Designing a nanobody against a DUF3795 protein

The target is a DUF3795 domain-containing protein from Bacillota, with this sequence: MNITRCGYCCDLCKAFEPNIKENDQRKELSKAWKDYYDLDILEEDIHCDGCRCEKENRKLIDTNCSVRKCVIEENLNHCGECNKYPCSTFNQRQGLSANEAKEKLGENYDASKYNEYLLAYDNKSRIDEYKKINFNK

The binder is a nanobody that starts as: QWQLVESGGGLVQAGGSLRLSCTASGFTVSSYTNGWYRQTAGNEREWVAFIRLVGKTDYADSVKGRFTISRDNAKNTVYLQMNSLKPEDTAVYYCAAWQVLPFSYTHWGQGTPVTVSS

The predicted pose of the binder on its target:
């Protein structure tokens, strides 16, 4: 599983370059981003090389992410390895869980659409599960 | 052109209350995560509270139980109700708005000073 430093999942993200090359779903992603996050981003503008890409000319969705900076400075793999988690820096990058998306959209919520296009951004659930497994050791 | 404008700051005695307002123009506050930060001279900006896109709130430990963040979508405004104020709450208060997904940019207000006298 290709997890970003804040717990997004690149393997599930339709903006991730390898996923675009395999099956370009940026039109559908653009609409899902608008519907769930109120983002106005055209499909042709969607491109992400991944949080862990180190190429000089890499394209990232967020070039100034404070979580990425923090995790690198603390020499961690992701926020799940941090003793201060959850913190305000992480909370600023927290995406919508399925329950939160349902709360926001009400009758317009579509579970199939959420799972296909937006589950990638449910980072808190993913990091919490990591810490639960590793804390119980 | 979008803006965030804070208001409601001022001088207040310890134990008193203030309500800060942050009004957005050029964008809709309910499409964003909204937060309040504060800064004292010689220090970095400190997080105080935020309200997530879905309305869930969170607070710094130093203000829990005394401060309340809220949002009025009809007025396109975010509030910080500050009760039981202490001299240590003296700071310039900034509101902020950001989206957590791609192309997330933090938008900052210019700040409103709050002074709590003993």
């Amino acid at each position: 599983m290709n997890i970003t430093r804040c717990g997004y999942c690149c393997d599930l993200c339709k903006a991730f370059e390898p996923n675009i090359k395999e099956n370009d779903q940026r039109k559908e992603l653009s609409k899902a981003w608008k519907d769930y996050y109120d983002l106005d981003i055209l499909e042709e503008d969607i491109h992400c090389d991944g949080c862990r890409c180190e190429k000089e000319n890499r394209k990232l969705i967020d070039t100034n992410c404070s979580v990425r900076k923090c995790v690198i400075e603390e020499n961690l793999n992701h926020c799940g390895e941090c003793n201060k988690y959850p913190c305000s820096t992480f909370n600023q990058r927290q995406g919508l869980s399925a329950n939160e998306a349902k709360e926001k959209l009400g009758e317009n919520y579509d579970a199939s659409k959420y799972n296909e296009y937006l589950l990638a951004y449910d980072n808190k659930s993913r990091i919490d599960e990591y810490k639960k497994i590793n804390f119980n050791k | 052109q979008w803006q965030l404008v804070e208001s409601g700051g001022g001088l207040v005695q310890a134990g008193g209350s203030l309500r800060l307002s942050c009004t957005a123009s050029g964008f809709t506050v309910s499409s964003y995560t909204n937060g309040w930060y504060r800064q004292t001279a010689g220090n970095e900006r400190e997080w105080v509270a935020f309200i997530r896109l879905v309305g869930k709130t969170d607070y710094a430990d130093s203000v829990k139980g005394r401060f309340t963040i809220s949002r009025d979508n009809a007025k396109n405004t975010v509030y910080l109700q500050m009760n039981s104020l202490k001299p240590e709450d003296t700071a310039v208060y900034y509101c902020a708005a950001w989206q957590v997904l791609p192309f997330s940019y933090t938008h900052w207000g210019q700040g409103t000073p709050v002074t709590v006298s003993s």

The site spans target helices and loops. It includes a largely hydrophobic group (Y8, W33, Y37, L39, Y121), the stretches I61 to S66 and N91 to L96, and the charged D38, E100 and K104. Numbering is sequential along each chain and follows no antibody scheme.

Nothing here comes from measurement: every structure and outcome is predicted. Each mutant is made from the working design, the best binder so far, and compared with it.

Q: In the binder's CDR2, R52 touches target Q94, hydrogen bonds to the G95 backbone and forms a salt bridge with E100. Does R52->F leave binding unchanged?

A: No, predicted binding drops sharply, and the edit is discarded. The mutant cannot be placed reliably on the target, probably because phenylalanine supplies neither arginine's charge nor its hydrogen bond donors.

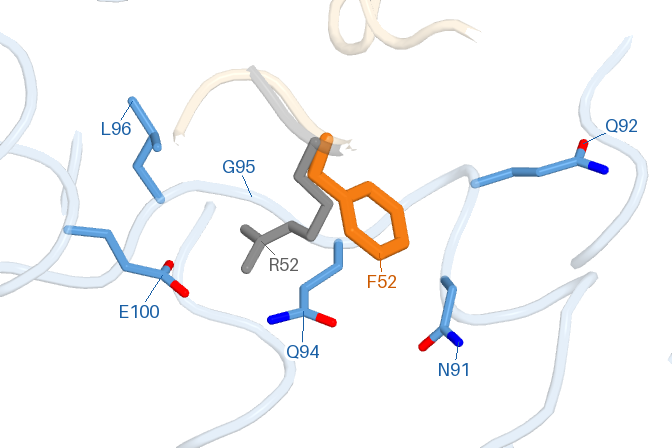
R52->F beside target Q94, G95 and E100, with the old side chain gray, the new one orange and target residues blue. In every panel, a dashed line is a polar contact in that particular model; a bond that most other predictions lack is treated as absent in the text.

Q: Binder L53 rests against target Y37 and K104, while binder K56 pairs with target E100. Give me a call on L53->T/K56->F: keep, cut, or indifferent?

A: Cut; predicted binding is far worse. No dependable complex emerges. Less hydrophobic contact or the missing charge could be responsible, but the edits are not separated.

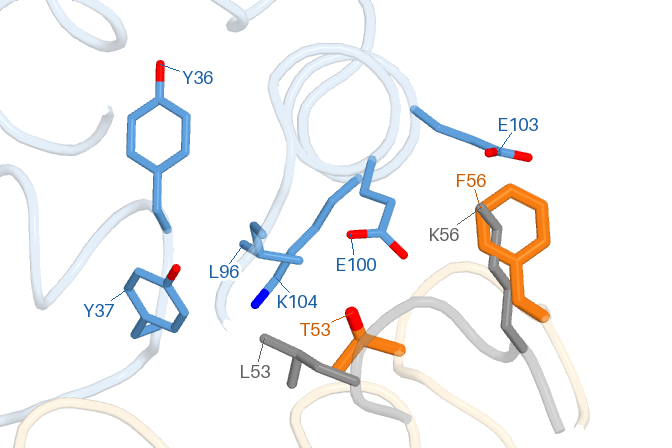
L53->T/K56->F with target Y37, E100 and K104.

Q: In CDR3, V100 touches target Y37 and R93, and its backbone hydrogen bonds to Y8 and R93. Binder P102 meets target W33 and I61. Does V100->Y/P102->G sacrifice binding strength?

A: Yes, a great deal of predicted strength goes, so both edits are dropped. The binding geometry becomes uncertain. Tyrosine may crowd valine's space, and glycine may loosen the loop.

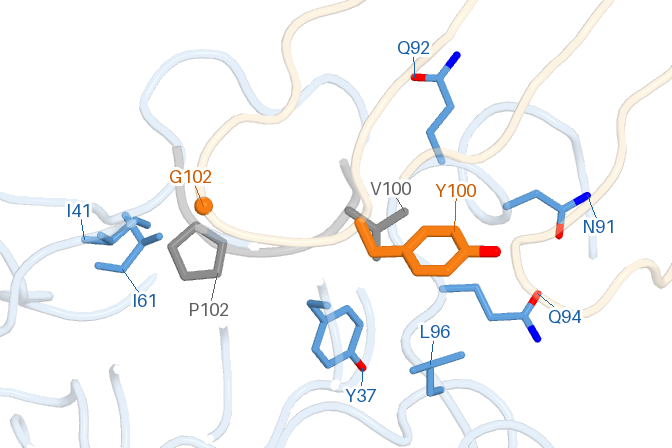
V100->Y/P102->G with target Y37, I61 and Q94.

Q: Binder W98 lies against target Q92 and hydrogen bonds to its backbone. Binder L101 nestles among target Y8, W33, Y37, L39 and Y121. How would you describe the impact of W98->L/L101->I on binding?

A: Negligible, by prediction, and the working design stays. L98 touches target Q92 without the hydrogen bond, and I101 retains target Y8, Y37 and Y121. Binder Y32 replaces S31 in bonding to target D38. Preserving hydrophobic character at both positions seems sufficient here.

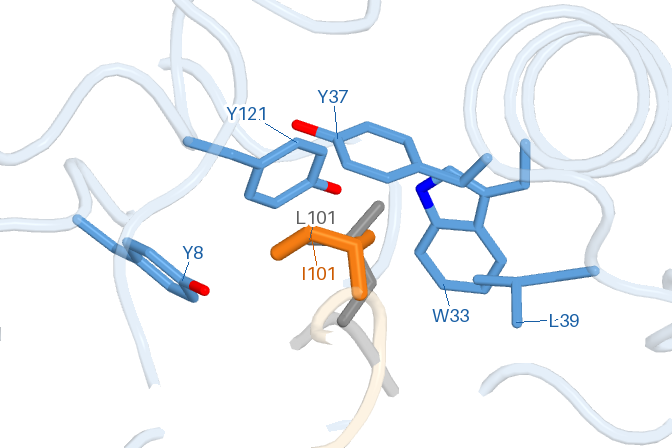
L101->I among target Y8, W33, Y37, L39 and Y121.

Q: In CDR1, S31 touches and hydrogen bonds to target D38. Does S31->M leave binding unchanged?

A: No, modelled binding goes down, so serine stays. M31 contacts target K104 instead of D38, and binder D58 loses its hydrogen bond to target N91. A long, nonpolar side chain seems a poorer neighbour for the target's aspartate.

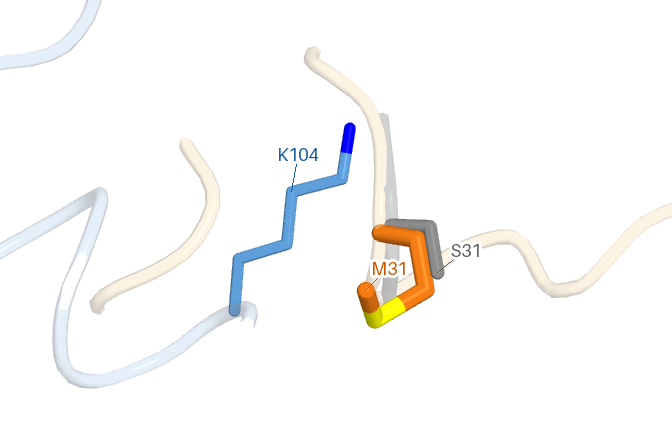
S31->M near target K104, with the old binder laid onto the new pose.

Q: Binder W98 bonds to the target Q92 backbone, and binder V100 engages target Y8, Y37 and R93. What is the call on W98->S/V100->H: keep, cut, or indifferent?

A: Cut; computed binding worsens. The nanobody shifts, leaving S98 without a lasting contact. H100 touches target Y37 and L96 and bonds to the Q94 backbone, but valine's backbone bonds are gone, as are hydrogen bonds to target D38 and Q92. The new contacts apparently fail to repay those losses.

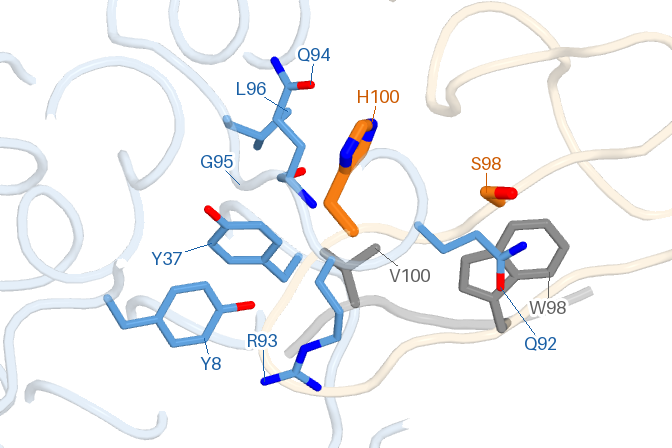
W98->S/V100->H with target Y37, Q92, Q94 and L96.

Q: Binder F50, in CDR2, leans on target N91, while binder V100 sits against target Y37 and R93. Does F50->Y/V100->D sacrifice binding strength?

A: Yes, the predicted loss is large, and neither edit is kept. No trustworthy arrangement is found. Burying a charge in valine's place may be costly even near an arginine, though the added tyrosine hydroxyl could also interfere.

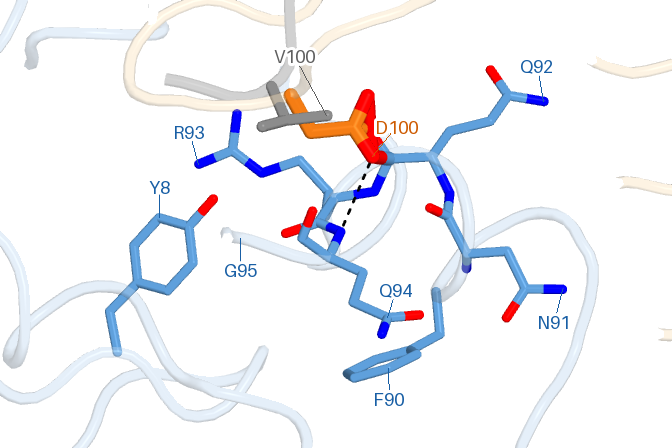
V100->D with target Y8, Q92, R93 and Q94.

Q: Binder R52 pairs with target E100, and binder L53 touches target Y37 and K104. How would you describe the impact of R52->E/L53->D?

A: Negative, according to the prediction, so the pair is dropped. The new contacts cannot be read reliably, but two acidic side chains would plausibly be repelled by target E100.

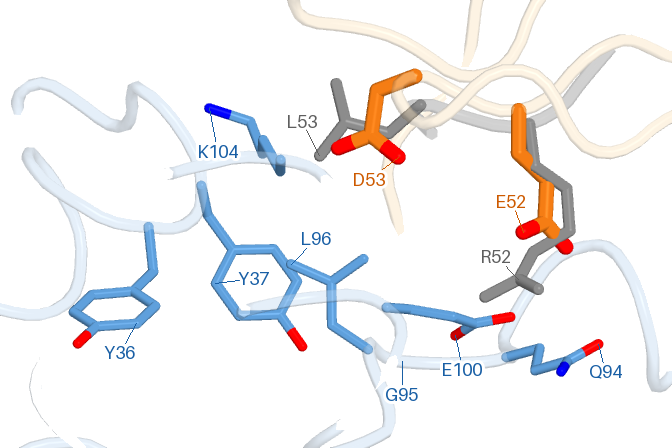
R52->E/L53->D near target Y37, E100 and K104, with the mutant laid onto the earlier design's pose.

Q: Binder R52 holds target G95 and E100, and binder L101 sits in the hydrophobic group around target Y37. Does R52->Y/L101->M leave binding unchanged?

A: No, expected binding goes down, and the working design stands. The mutant's placement is uncertain. Losing arginine's charge fits the earlier results at position 52, although flexible methionine may contribute.

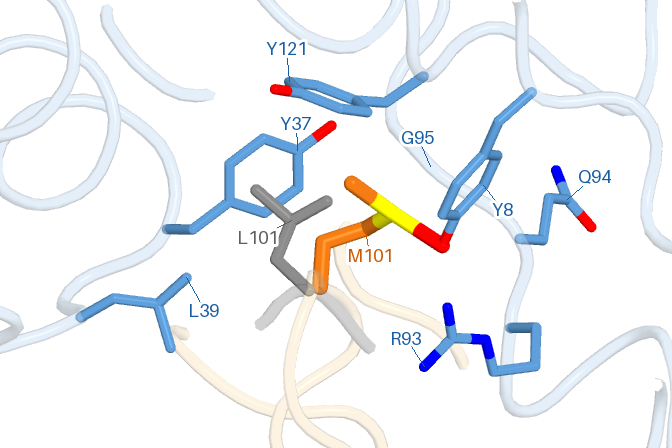
L101->M with target Y8, Y37, L39 and Y121.

Q: The ring of binder F50 rests on target N91. Give me a call on F50->S: keep, cut, or indifferent?

A: Cut; predicted binding worsens. The nanobody finds no well-defined position. This lone edit suggests that the ring's bulk matters, either for covering the target or for supporting nearby binder residues.

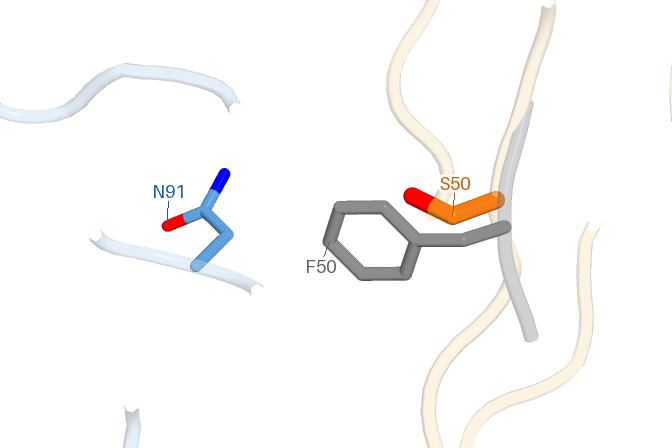
F50->S beside target N91.

Q: Binder S31 makes a hydrogen bond with target D38. Does S31->I sacrifice binding strength?

A: Yes, modelled strength falls steeply, and serine stays. No reliable complex is available to inspect. Taken with methionine, branched isoleucine suggests that this spot tolerates hydrophobic bulk poorly.

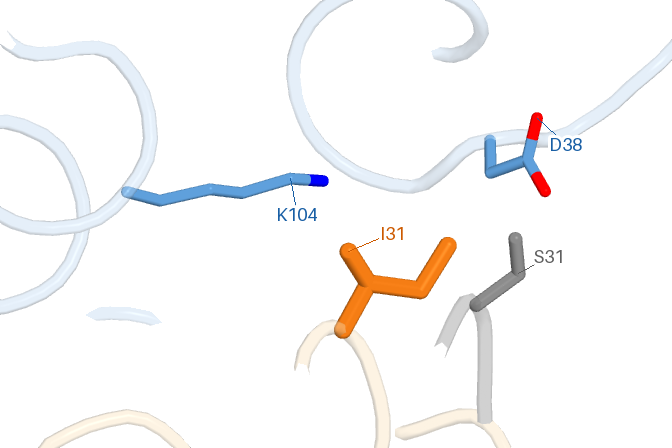
S31->I with target D38 and K104.

Q: Binder P102 lies against target W33 and I61. How would you describe the impact of P102->T on binding?

A: Positive, by prediction, and T102 joins the working design. It touches target L39 instead. Binder Q99 gains a hydrogen bond to the target Y37 backbone, the binder L101 backbone bonds to target R93, and binder F103 reaches target Q92, although binder V100 loses its bond to target Y8. Removing proline's rigid ring may let CDR3 settle more comfortably.

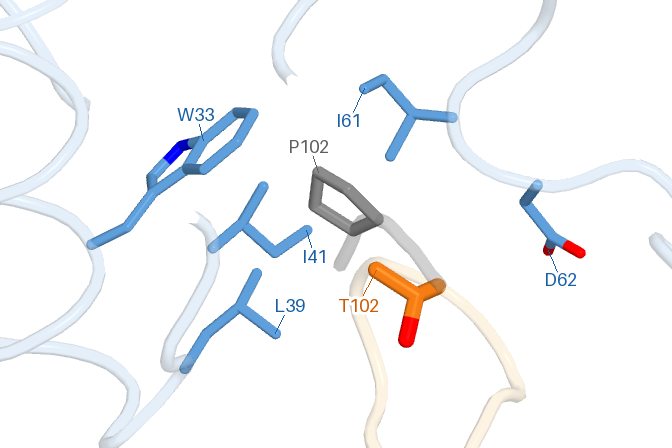
P102->T with target W33, L39 and I61.

Q: Binder Q99 now bonds to the target Y37 backbone and touches L39, while binder L101 occupies the hydrophobic group and bonds to target R93. Does Q99->Y/L101->R leave binding unchanged?

A: No, predicted binding falls far below the new working design, and both edits are discarded. The docking is unresolved. Arginine probably fits badly among hydrophobic residues and near target R93, though tyrosine may share the blame.

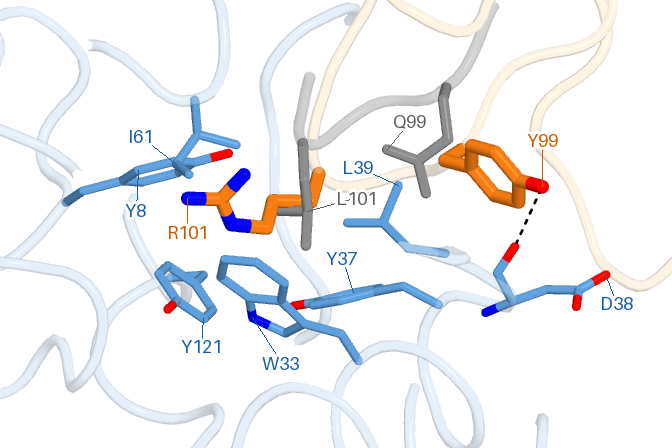
Q99->Y/L101->R with target Y8, W33, Y37, L39 and Y121.

Q: With binder Q99 contacting target Y37 and L39, what is the call on Q99->R: keep, cut, or indifferent?

A: Cut; computed binding worsens. R99 still touches target L39 but bonds to the backbone of D38 instead of Y37, and the binder F103 backbone gains a bond to target D62. These contacts do not readily explain the decline.

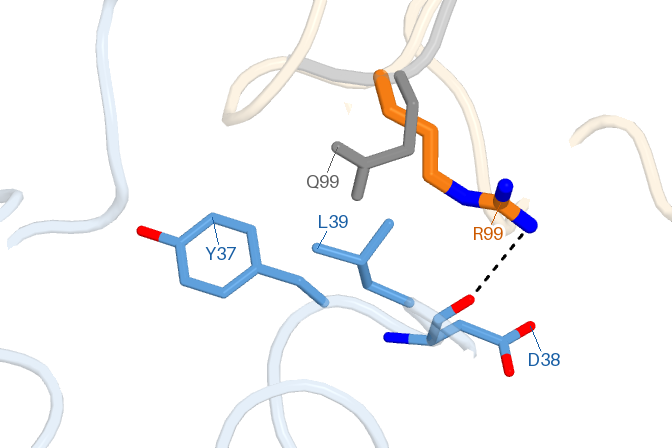
Q99->R with target Y37, D38 and L39.

Q: Binder K56 forms a salt bridge with target E100, and binder V100 touches target Y37 and R93, bonding to the latter through its backbone. Does K56->T/V100->L sacrifice binding strength?

A: Yes, predicted strength is lost, so neither edit stays. T56 only grazes target E100. L100 adds contact with target Q94 but lacks the backbone bond, and binder Q99 loses its bond to target Y37. Leucine may nudge the loop aside, or the missing salt bridge may matter.

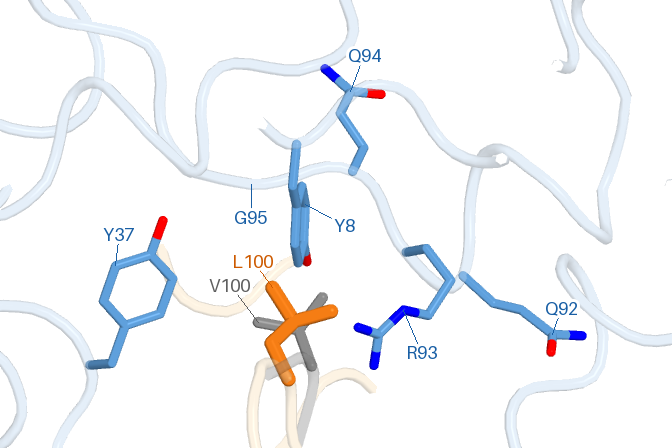
V100->L with target Y37, R93 and Q94.

Q: Binder S31 bonds to target D38, and V54 in CDR2 touches target E100. How would you describe the impact of S31->R/V54->Y?

A: Strongly negative in the prediction, and the pair is dropped. R31 touches target D38 and pairs with D40, but approaches the target's positive K34. Y54 lies on target L96. Binder R52 and K56 both lose their salt bridges to target E100, and R52 trades its bond to the target backbone from G95 to N91. Disturbing this CDR2 network likely outweighs the new charge pair.

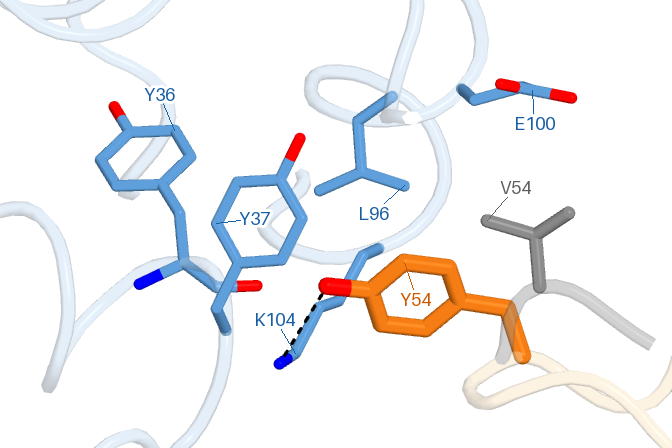
V54->Y with target L96, E100 and K104.

Q: Binder W98 touches target Q92 and bonds to its backbone, while binder F103 rests on target Q92 and R93. Does W98->F/F103->D leave binding unchanged?

A: No, predicted binding goes up, and both edits enter the working design. F98 keeps the contact with target Q92 without the hydrogen bond. D103 forms a salt bridge with target R93, bonds to the S66 side chain and backbone, and touches N64 and C65. Its own backbone bonds to target D62, despite their like charges. Binder T102 moves from target L39 to I61 and D62, binder V100 regains its bond to target Y8, and binder K56 loses its salt bridge. The polar network is a plausible cause, but neither edit is tested alone.

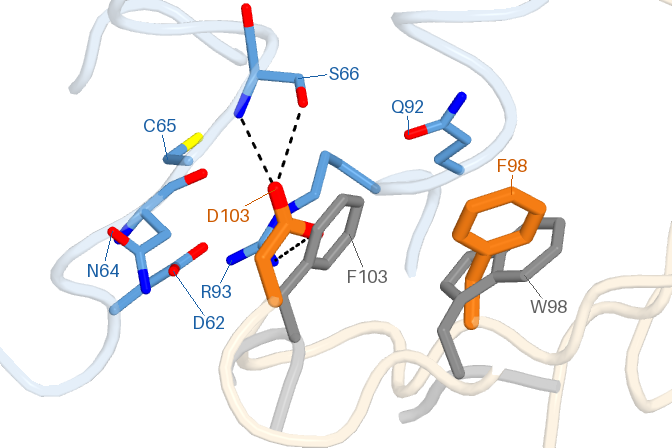
W98->F/F103->D with target D62, S66, Q92 and R93.

Q: Binder F98 sits against target Q92. Give me a call on F98->S: keep, cut, or indifferent?

A: Cut; modelled binding worsens. S98 still reaches target Q92 and CDR2 gains hydrogen bonds, but binder D103 loses target N64, C65 and the S66 side chain. Bulk at position 98 may help brace CDR3.

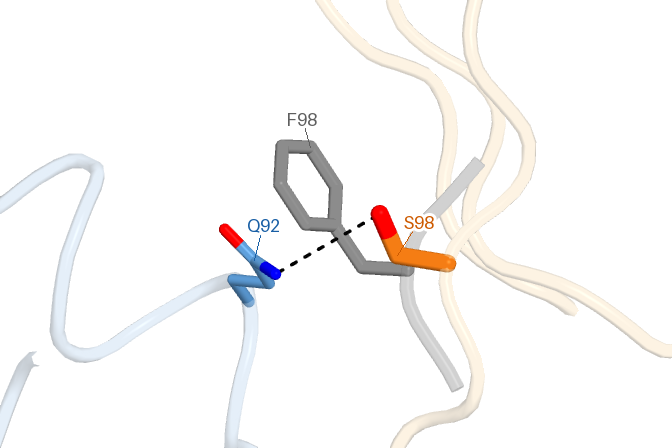
F98->S beside target Q92.

The best design carries W98->F/P102->T/F103->D and is predicted to bind far better than the start, with moderate confidence in its modelled interface. Its sequence is: QWQLVESGGGLVQAGGSLRLSCTASGFTVSSYTNGWYRQTAGNEREWVAFIRLVGKTDYADSVKGRFTISRDNAKNTVYLQMNSLKPEDTAVYYCAAFQVLTDSYTHWGQGTPVTVSS

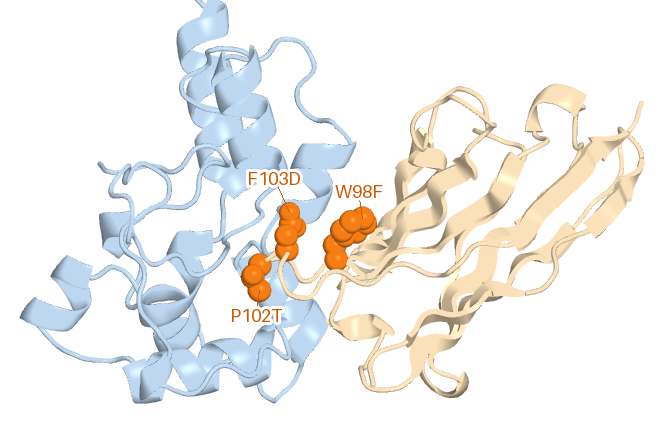
The whole final complex, with the target pale blue, the binder pale orange and side chains that differ from the start as orange spheres.

The predictions favor a CDR3 with compact V100 against target Y37 and R93, hydrophobic L101 among the target's aromatic residues, and Q99 at the target Y37 backbone. They prefer threonine to proline at binder position 102. They also favor a sizeable hydrophobic residue at 98 against target Q92, with phenylalanine there partnered by an aspartate at 103 facing target S66 and R93.

Elsewhere in the binder, they favor positive R52 toward target E100, aromatic F50 over target N91 and small S31 beside target D38. Moderately sized hydrophobic residues at 53 and 54 also look suitable, though the evidence comes only from paired edits. The predictions argue against removing the charge at 52, enlarging 31, or shrinking 50 or 98 to serine and, less directly, against bulk at 100 or charge at 100 or 101.